The target was a thioesterase from Selenomonadaceae, possibly a single domain of the protein: MPIRVEHRVNFYDTDAMEVVHHANYIRWFEIGRVAYLRRIGITLGALMEAGYVFPITKVGAQFHAPGHFDDDLVIETTATALTRAKMAFSYRILNAAKTVLVTGFSENVFTLRETGHITRLPKAFYEPLEAAMIAEKEGRDIGL

The starting design was a 66-residue minibinder: GVRASYDPDRNALVIDLIDPAEADDPGARNPDSIPRFASYPDGDRLFVEVRLGDEVYRFRFPYRPR

Predicted structure:
């Protein structure tokens, strides 16, 4: 079951025709990814405090229909792959009419905050992520 | 470096911030560099800009809106 986050399109997210700039959807994928981790009990703040960051290495988006100023969107996020060093996600963004506006994916790596080196995530962070992905694969609810 | 590809038939954009083979390299990412993206259509072109630290990568693709 994907993690769902509500988001309202602001005027500064749109061009002169009040259409959402494509790059904002990529930014909104991050909102979904952060909410996914938080649902499992892992905040970006806790990771950063432990010395880890979680940058994108690859991102893709397919734009099916335009979003507009003042749309109420839902960002759906699912984890699709996990290793001790990497995690991948898929995304859907829907409007209030349930139209799929954008689908996408990201690949992220865990790195040491101080050095930028790719690193293996400690068990305390890795095991909840692994358990969540197993639960999703088996059709169970994720999270605490 | 940064690479981008765009499929106008699918209206699909992919951005690689790092070669996947380099993802296991300890020096492959700088944690102080947060990527910023801009993308906008203009006529028959799609413009994409990726900012990574002080570096800016610009791409231009054929565009057919749906």
């Amino acid at each position: 079951m994907p993690i769902r986050v509500e988001h309202r399109v602001n005027f500064y997210d749109t061009d002169a025709m009040e259409v959402v700039h494509h790059a904002n959807y990529i930014r909104w994928f991050e909102i979904g990814r952060v909410a996914y981790l938080r649902r499992i009990g892992i905040t970006l703040g806790a990771l950063m405090e432990a010395g880890y960051v979680f940058p994108i290495t690859k991102v893709g988006a397919q734009f099916h229909a335009p979003g507009h100023f003042d749309d109420d969107l839902v960002i759906e996020t699912t984890a699709t792959a996990l290793t001790r060093a990497k995690m991948a996600f898929s995304y859907r963004i829907l409007n209030a009419a349930k139209t799929v506006l954008v689908t996408g994916f990201s690949e992220n790596v865990f790195t040491l905050r101080e050095t930028g080196h790719i690193t293996r995530l400690p068990k305390a962070f890795y095991e909840p992520l692994e358990a969540a992905m197993i639960a999703e694969k088996e059709g169970r609810d994720i999270g605490l | 470096g940064v690479r981008a590809s765009y499929d106008p038939d699918r209206n699909a954009l992919v951005i690689d911030l790092i070669d996947p083979a380099e993802a296991d390299d300890p020096g492959a990412r700088n944690p102080d560099s947060i990527p910023r993206f801009a993308s906008y259509p203009d006529g028959d072109r799609l413009f994409v800009e990726v900012r990574l630290g002080d570096e800016v990568y610009r791409f231009r693709f054929p565009y057919r809106p749906r």

The site centred on a target strand that paired with the binder's second strand. Binder Asn11, Leu13, Ile15 and the adjoining loop residue Leu17 formed backbone hydrogen bonds with target Phe63, Ala61, Val59 and Thr57, respectively. Nearby, a target helix presented His22, Ala23 and Ile26. All structures and binding changes came from a prediction model and its scoring of the interface, not from experiments. Each variant was compared with the parent sequence, the best design up to that point.

The first variant changed isoleucine 18 to threonine, in a binder loop where the isoleucine lay against target Thr57. It was far inferior by the score and was dropped. The model could not place it reliably, so a loss of nonpolar contact was only a possible explanation.

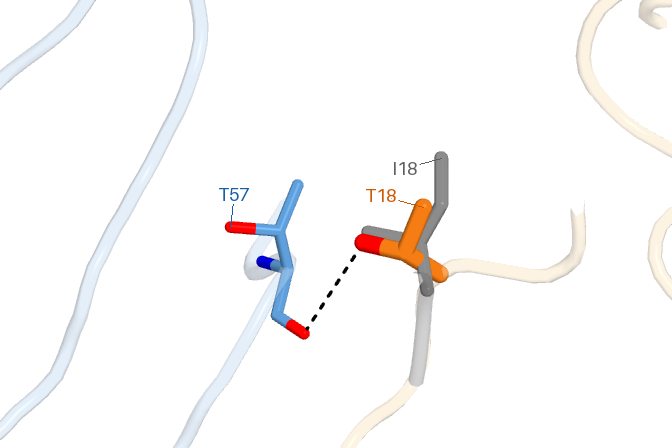
Isoleucine 18 to threonine beside target Thr57, with the old side chain in gray, the new one in orange and the target residue in blue. Throughout, dashed lines are the polar contacts of just the one model drawn; only those that persist from model to model count as bonds in the text.

Three mutations were combined in the second strand: asparagine 11 to threonine, leucine 13 to phenylalanine and valine 14 to lysine. Asn11 had bonded to target Phe63, Leu13 had paired with target Ala61, and Val14 had touched target Lys58 and Phe105. The set was predicted to destabilize the complex and was not kept. Phe13 reached target Ile26, Ala61 and Phe63, but Thr11 lacked the side-chain bond to the target backbone, and Lys14 sat beside target Lys58. The lost bond or the adjacent positive charges may have contributed, although no mutation was isolated.

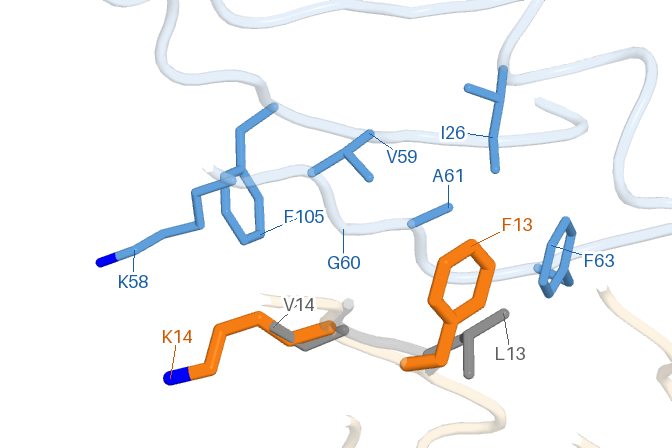
Leucine 13 to phenylalanine and valine 14 to lysine, with target Ile26, Lys58, Ala61, Phe63 and Phe105.

The next variant changed asparagine 11 to aspartate. The asparagine had bonded to the backbone of target Phe63 through both its main chain and its side chain. The mutation was predicted to be very harmful and was discarded. No dependable binding geometry emerged, which left the cause unresolved.

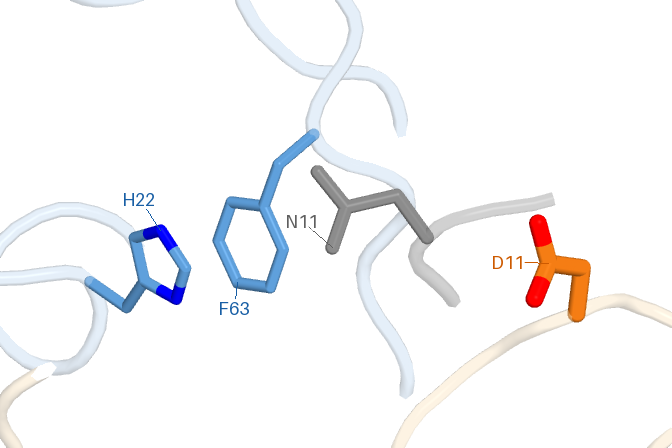
Asparagine 11 to aspartate, overlaid on the parent pose near target His22 and Phe63.

Mutation of alanine 23 to aspartate affected a binder helix position with no consistent target contact. It was predicted to be harmless but offered no gain, and the parent sequence stayed. The aspartate also made no lasting contact, which probably explained the tolerance.

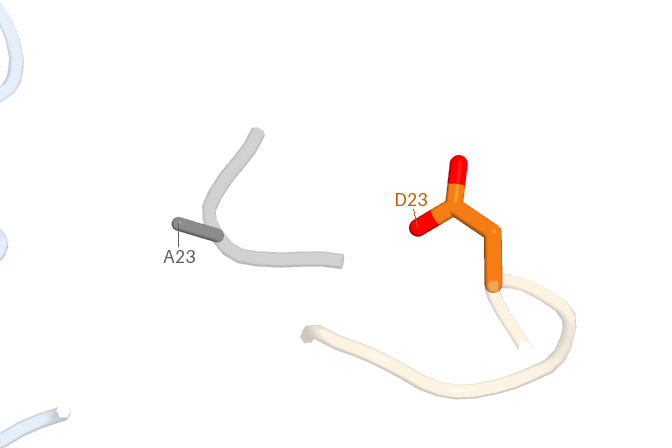
Alanine 23 to aspartate, with the old binder overlaid on the new pose and no target residue near enough to draw.

In the binder's third strand, serine 39 to valine replaced a residue that only grazed target His21, His22 and Ala23. This variant was far inferior by the score and was set aside. Its position on the target was uncertain, and the serine's faint contacts did not explain the result.

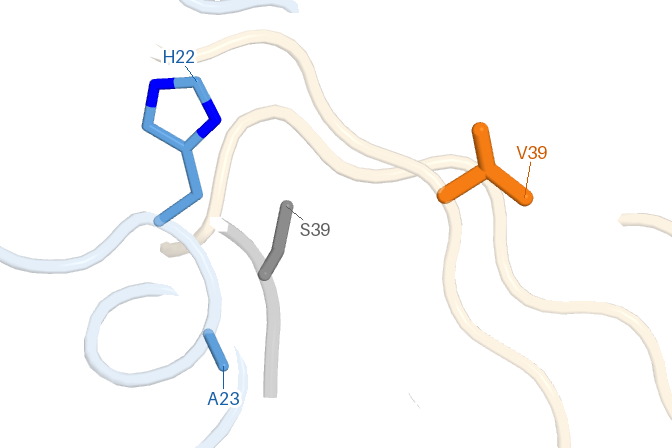
Serine 39 to valine, overlaid on the parent pose beside target His22 and Ala23.

Another variant combined alanine 12 to phenylalanine, aspartate 32 to tryptophan and phenylalanine 37 to tyrosine. Ala12 had touched target Gln62, loop residue Asp32 had no regular partner, and Phe37 in the third strand had rested on target Ile26 and Val59. The combination was superior by the score and became the parent sequence. Phe12 spread over target Gly60, Ala61, Gln62 and Phe105, Trp32 reached target Val53, and Tyr37 kept the old ring's partners, while binder Arg10 lost a hydrogen bond to target Gln62. The larger rings plausibly buried more surface, but no single mutation could be credited.

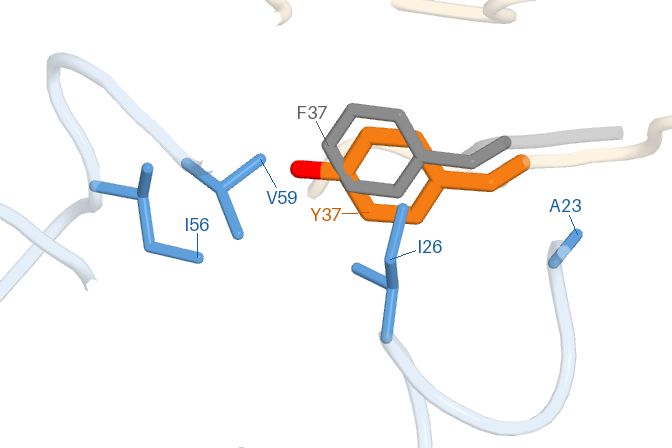
Phenylalanine 37 to tyrosine among target Ala23, Ile26, Ile56 and Val59.

On this background, asparagine 30 to valine altered a loop residue that had no persistent contact with the target. The mutation was predicted to stabilize the complex and was carried forward. Val30 settled against target Pro55, Val109, Thr111 and Ile118 and formed a backbone hydrogen bond with target Gly116. Binder Gly27 and Arg29 also gained hydrogen bonds to target His117 and Thr115, respectively. A nonpolar side chain in this largely hydrophobic patch probably anchored the binder loop along the target loop.

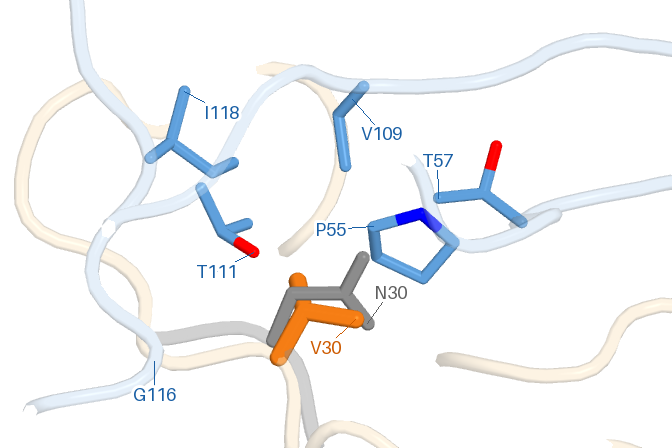
Asparagine 30 to valine, with target Pro55, Val109, Thr111, Gly116 and Ile118.

Serine 39 to isoleucine was then tested in the updated parent sequence, where the serine touched target Ala23. It was predicted to be helpful and was retained. Ile39 contacted both His22 and Ala23 of the target, suggesting better coverage of the helix. Hydrophobicity alone could not account for this, because the similar valine had fared so poorly. Either the longer reach of isoleucine or the intervening mutations could have made the difference.

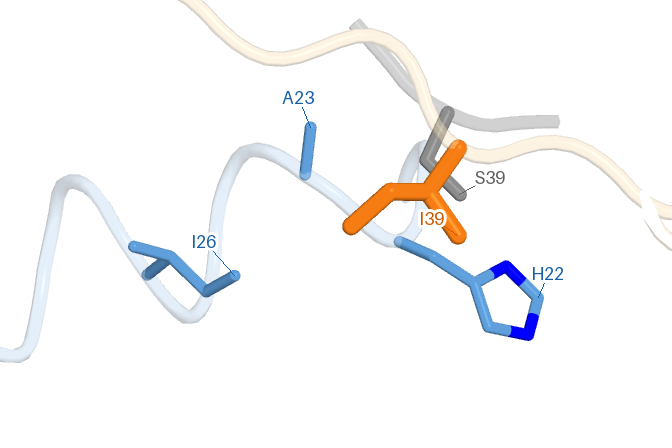
Serine 39 to isoleucine beside target His22, Ala23 and Ile26.

Further along that strand, proline 41 to isoleucine replaced a residue lying against target His22. The score was essentially unchanged, and proline was kept. Ile41 met the same histidine, so either nonpolar side chain appeared adequate.

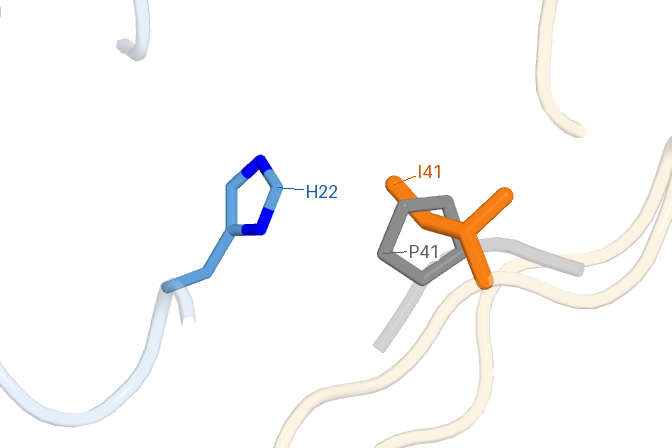
Proline 41 to isoleucine next to target His22.

Mutation of tyrosine 37 to arginine exchanged the ring that rested on target Ile26 and Val59. The variant was inferior by the score and was not adopted. Arg37 still touched target Ile26, but both it and binder Ile15 lacked side-chain packing with target Val59. A flexible, charged residue probably suited this nonpolar surface less well than an aromatic ring.

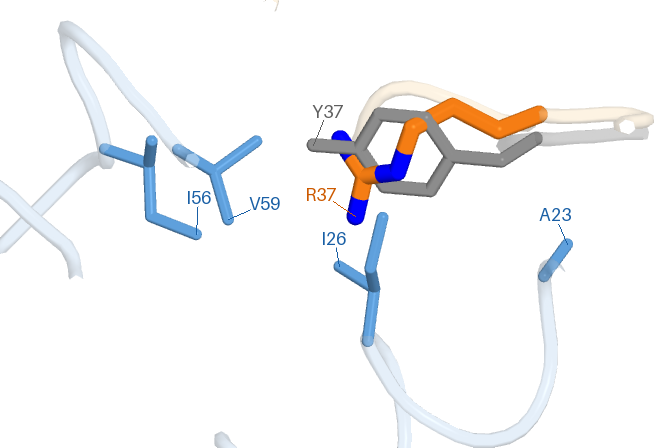
Tyrosine 37 to arginine, with target Ala23, Ile26, Ile56 and Val59.

Aspartate 16 to asparagine removed the charge from a second-strand residue that formed a salt bridge with target Lys58. It was predicted to be harmless, and the parent sequence was unchanged. Asn16 stayed against the lysine without the bridge, implying that the charge pair contributed little.

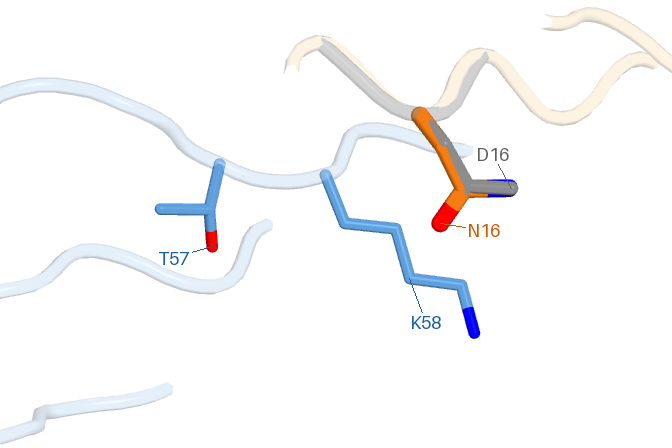
Aspartate 16 to asparagine near target Thr57 and Lys58.

Aspartate 25 to lysine reversed the charge of a loop residue that lightly brushed target Ile118. The variant was level with the parent sequence by the score and was not taken forward. Lys25 had no stable target partner, consistent with a peripheral position where charge mattered little.

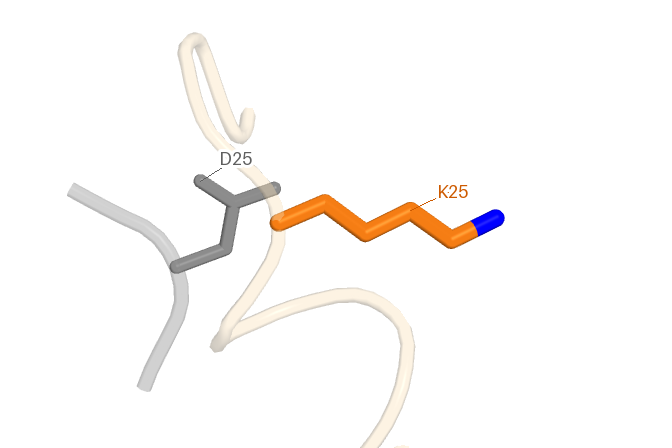
Aspartate 25 to lysine, with no target residue close enough to be shown.

Arginine 10 to serine, valine 14 to serine and isoleucine 15 to valine were introduced together. The Arg10 backbone had bonded to target Gln62, Val14 had touched target Lys58 and Phe105, and Ile15 had both paired with and leaned on target Val59. The set was predicted to be neutral and was not kept. The backbone bonds at positions 10 and 15 survived, whereas Ser14 only skimmed the target and Val15 lost the side-chain contact. This stretch seemed to depend more on its backbone than on side-chain bulk.

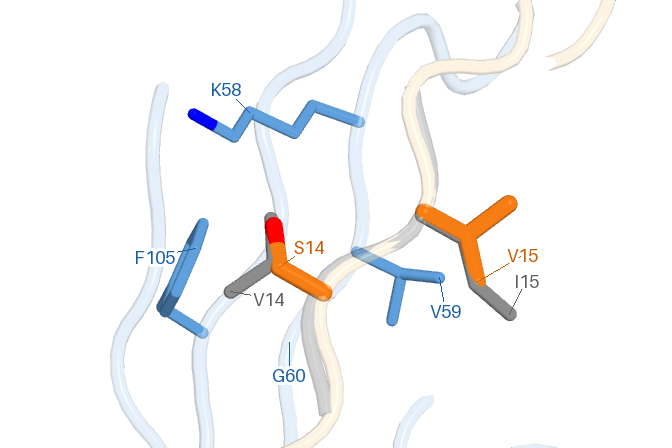
Valine 14 to serine and isoleucine 15 to valine, with target Lys58, Val59, Gly60 and Phe105.

Phenylalanine 12 to isoleucine replaced the ring covering target Gly60, Ala61, Gln62 and Phe105. The variant was comparable by the score, and phenylalanine remained. Ile12 touched only target Gln62, which suggested that the ring's broad footprint was dispensable in this background.

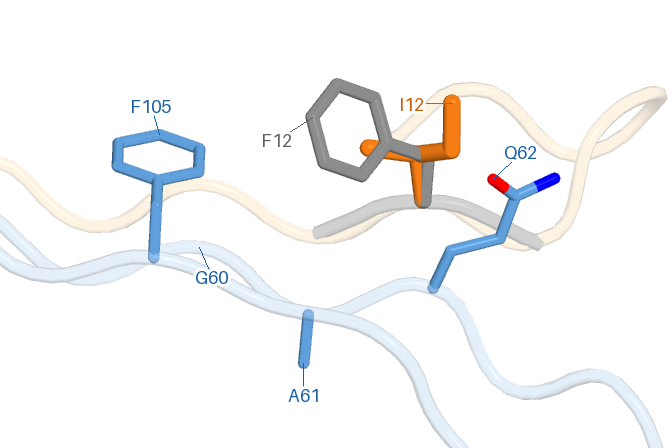
Phenylalanine 12 to isoleucine beside target Gly60, Ala61, Gln62 and Phe105.

Isoleucine 15 to aspartate changed a residue that engaged target Val59 through both backbone and side chain. It was predicted to destabilize the complex severely and was rejected. Asp15 held the backbone bond but lost the packing, and binder Val14 lost contact with target Phe105. Since valine at position 15 had given up the same packing in a neutral variant, the likelier cause was the cost of placing a charge in nonpolar surroundings.

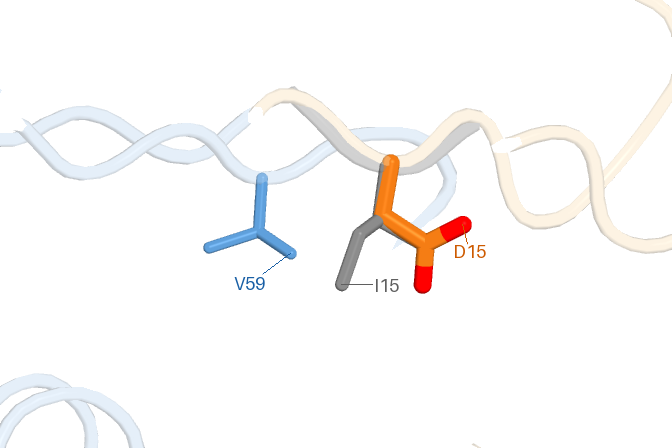
Isoleucine 15 to aspartate opposite target Val59.

Asparagine 11 to aspartate was tested again in the current parent sequence, where Asn11 still bonded to target Phe63. This time it was predicted to be harmless, although it was not adopted. Asp11 kept the backbone pairing and packing but lost the side-chain bond, while binder Arg66 gained bonds to the backbone of target Phe63 and His64. These bonds, or the now broader interface, may have buffered a mutation that the starting design did not tolerate.

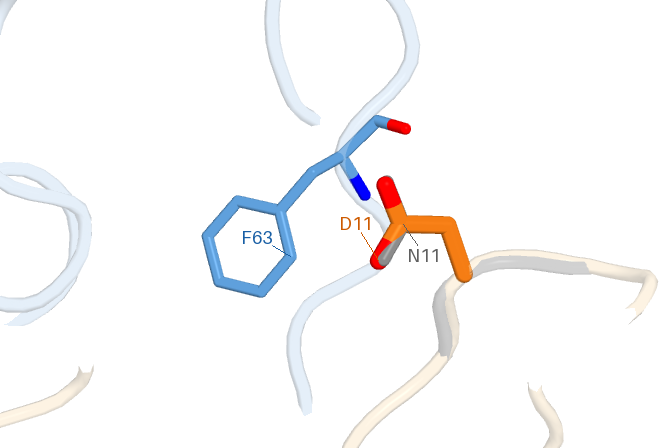
Asparagine 11 to aspartate beside target Phe63.

Isoleucine 15 to valine, on its own, shortened the side chain that touched target Val59. The score barely moved, and isoleucine was retained. Val15 preserved only the backbone bond, as aspartate had, supporting the inference that nonpolar character mattered more here than that particular contact.

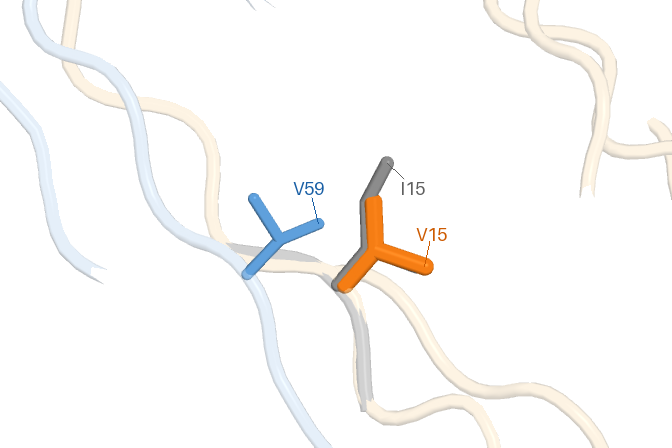
Isoleucine 15 to valine opposite target Val59.

Arginine 29 to threonine altered a loop residue that bonded to the backbone of target Thr115 and lay against target Gly116. It was predicted to be neutral, leaving the parent sequence in place. Thr29 kept the glycine contact and bonded to target His117 instead, so one polar interaction may have substituted for another.

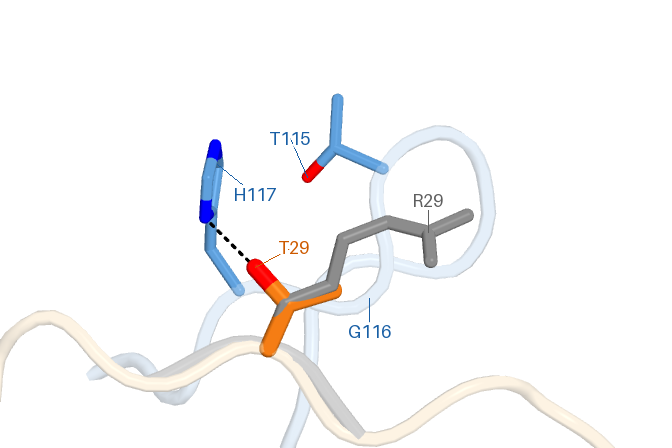
Arginine 29 to threonine, with target Thr115, Gly116 and His117.

Tyrosine 37 to tryptophan enlarged the ring on target Ile26 and Val59. The variant was about equal by the score, and tyrosine stayed. Trp37 retained both contacts and added a hydrogen bond from its backbone to target Arg27. The surface apparently accepted aromatic rings of different sizes.

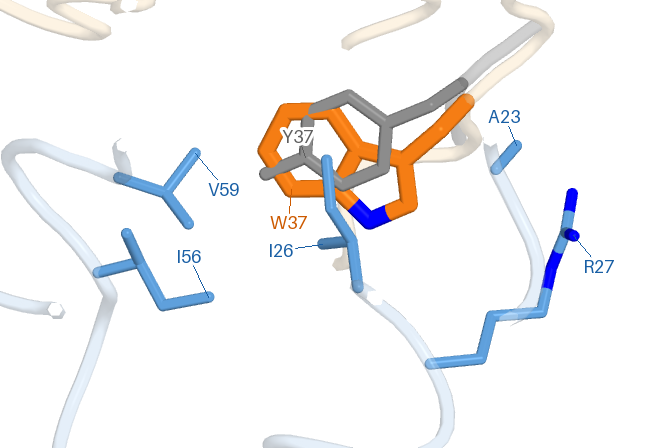
Tyrosine 37 to tryptophan among target Ala23, Ile26, Arg27, Ile56 and Val59.

The best design overall carried Phe12, Val30, Trp32, Tyr37 and Ile39. It was far superior to the starting design by the score, and its interface was predicted with confidence.

Its sequence was: GVRASYDPDRNFLVIDLIDPAEADDPGARVPWSIPRYAIYPDGDRLFVEVRLGDEVYRFRFPYRPR

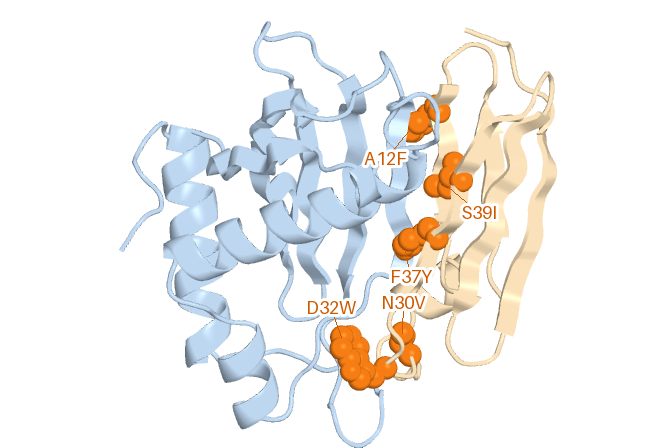
The whole final complex, with the target in pale blue, the binder in pale orange and the side chains that differ from the start as orange spheres.

Taken together, the predictions favored a binder whose residues 11 to 17 paired through their backbone with target Thr57 to Phe63, supported by nonpolar contacts. They favored an aliphatic residue at binder position 15 beside target Val59, an aromatic ring at 37 over target Ile26 and Val59, and isoleucine at 39 against target His22 and Ala23. Valine at 30 extended the interface to target Pro55 and the target loop around Gly116 and Ile118. Phe12, Trp32 and Tyr37 were favored as a group, and isoleucine served about as well at 12. Binder positions 16, 23, 25, 29 and 41 tolerated the substitutions tried.

The predictions disfavored charge against the nonpolar surface, namely aspartate at binder position 15 and arginine at 37. In the starting design they also disfavored threonine at 18, valine at 39, aspartate at 11 and the combination of Thr11, Phe13 and Lys14. Aspartate at 11 was later tolerated, so the predicted cost of a mutation could depend on the rest of the interface.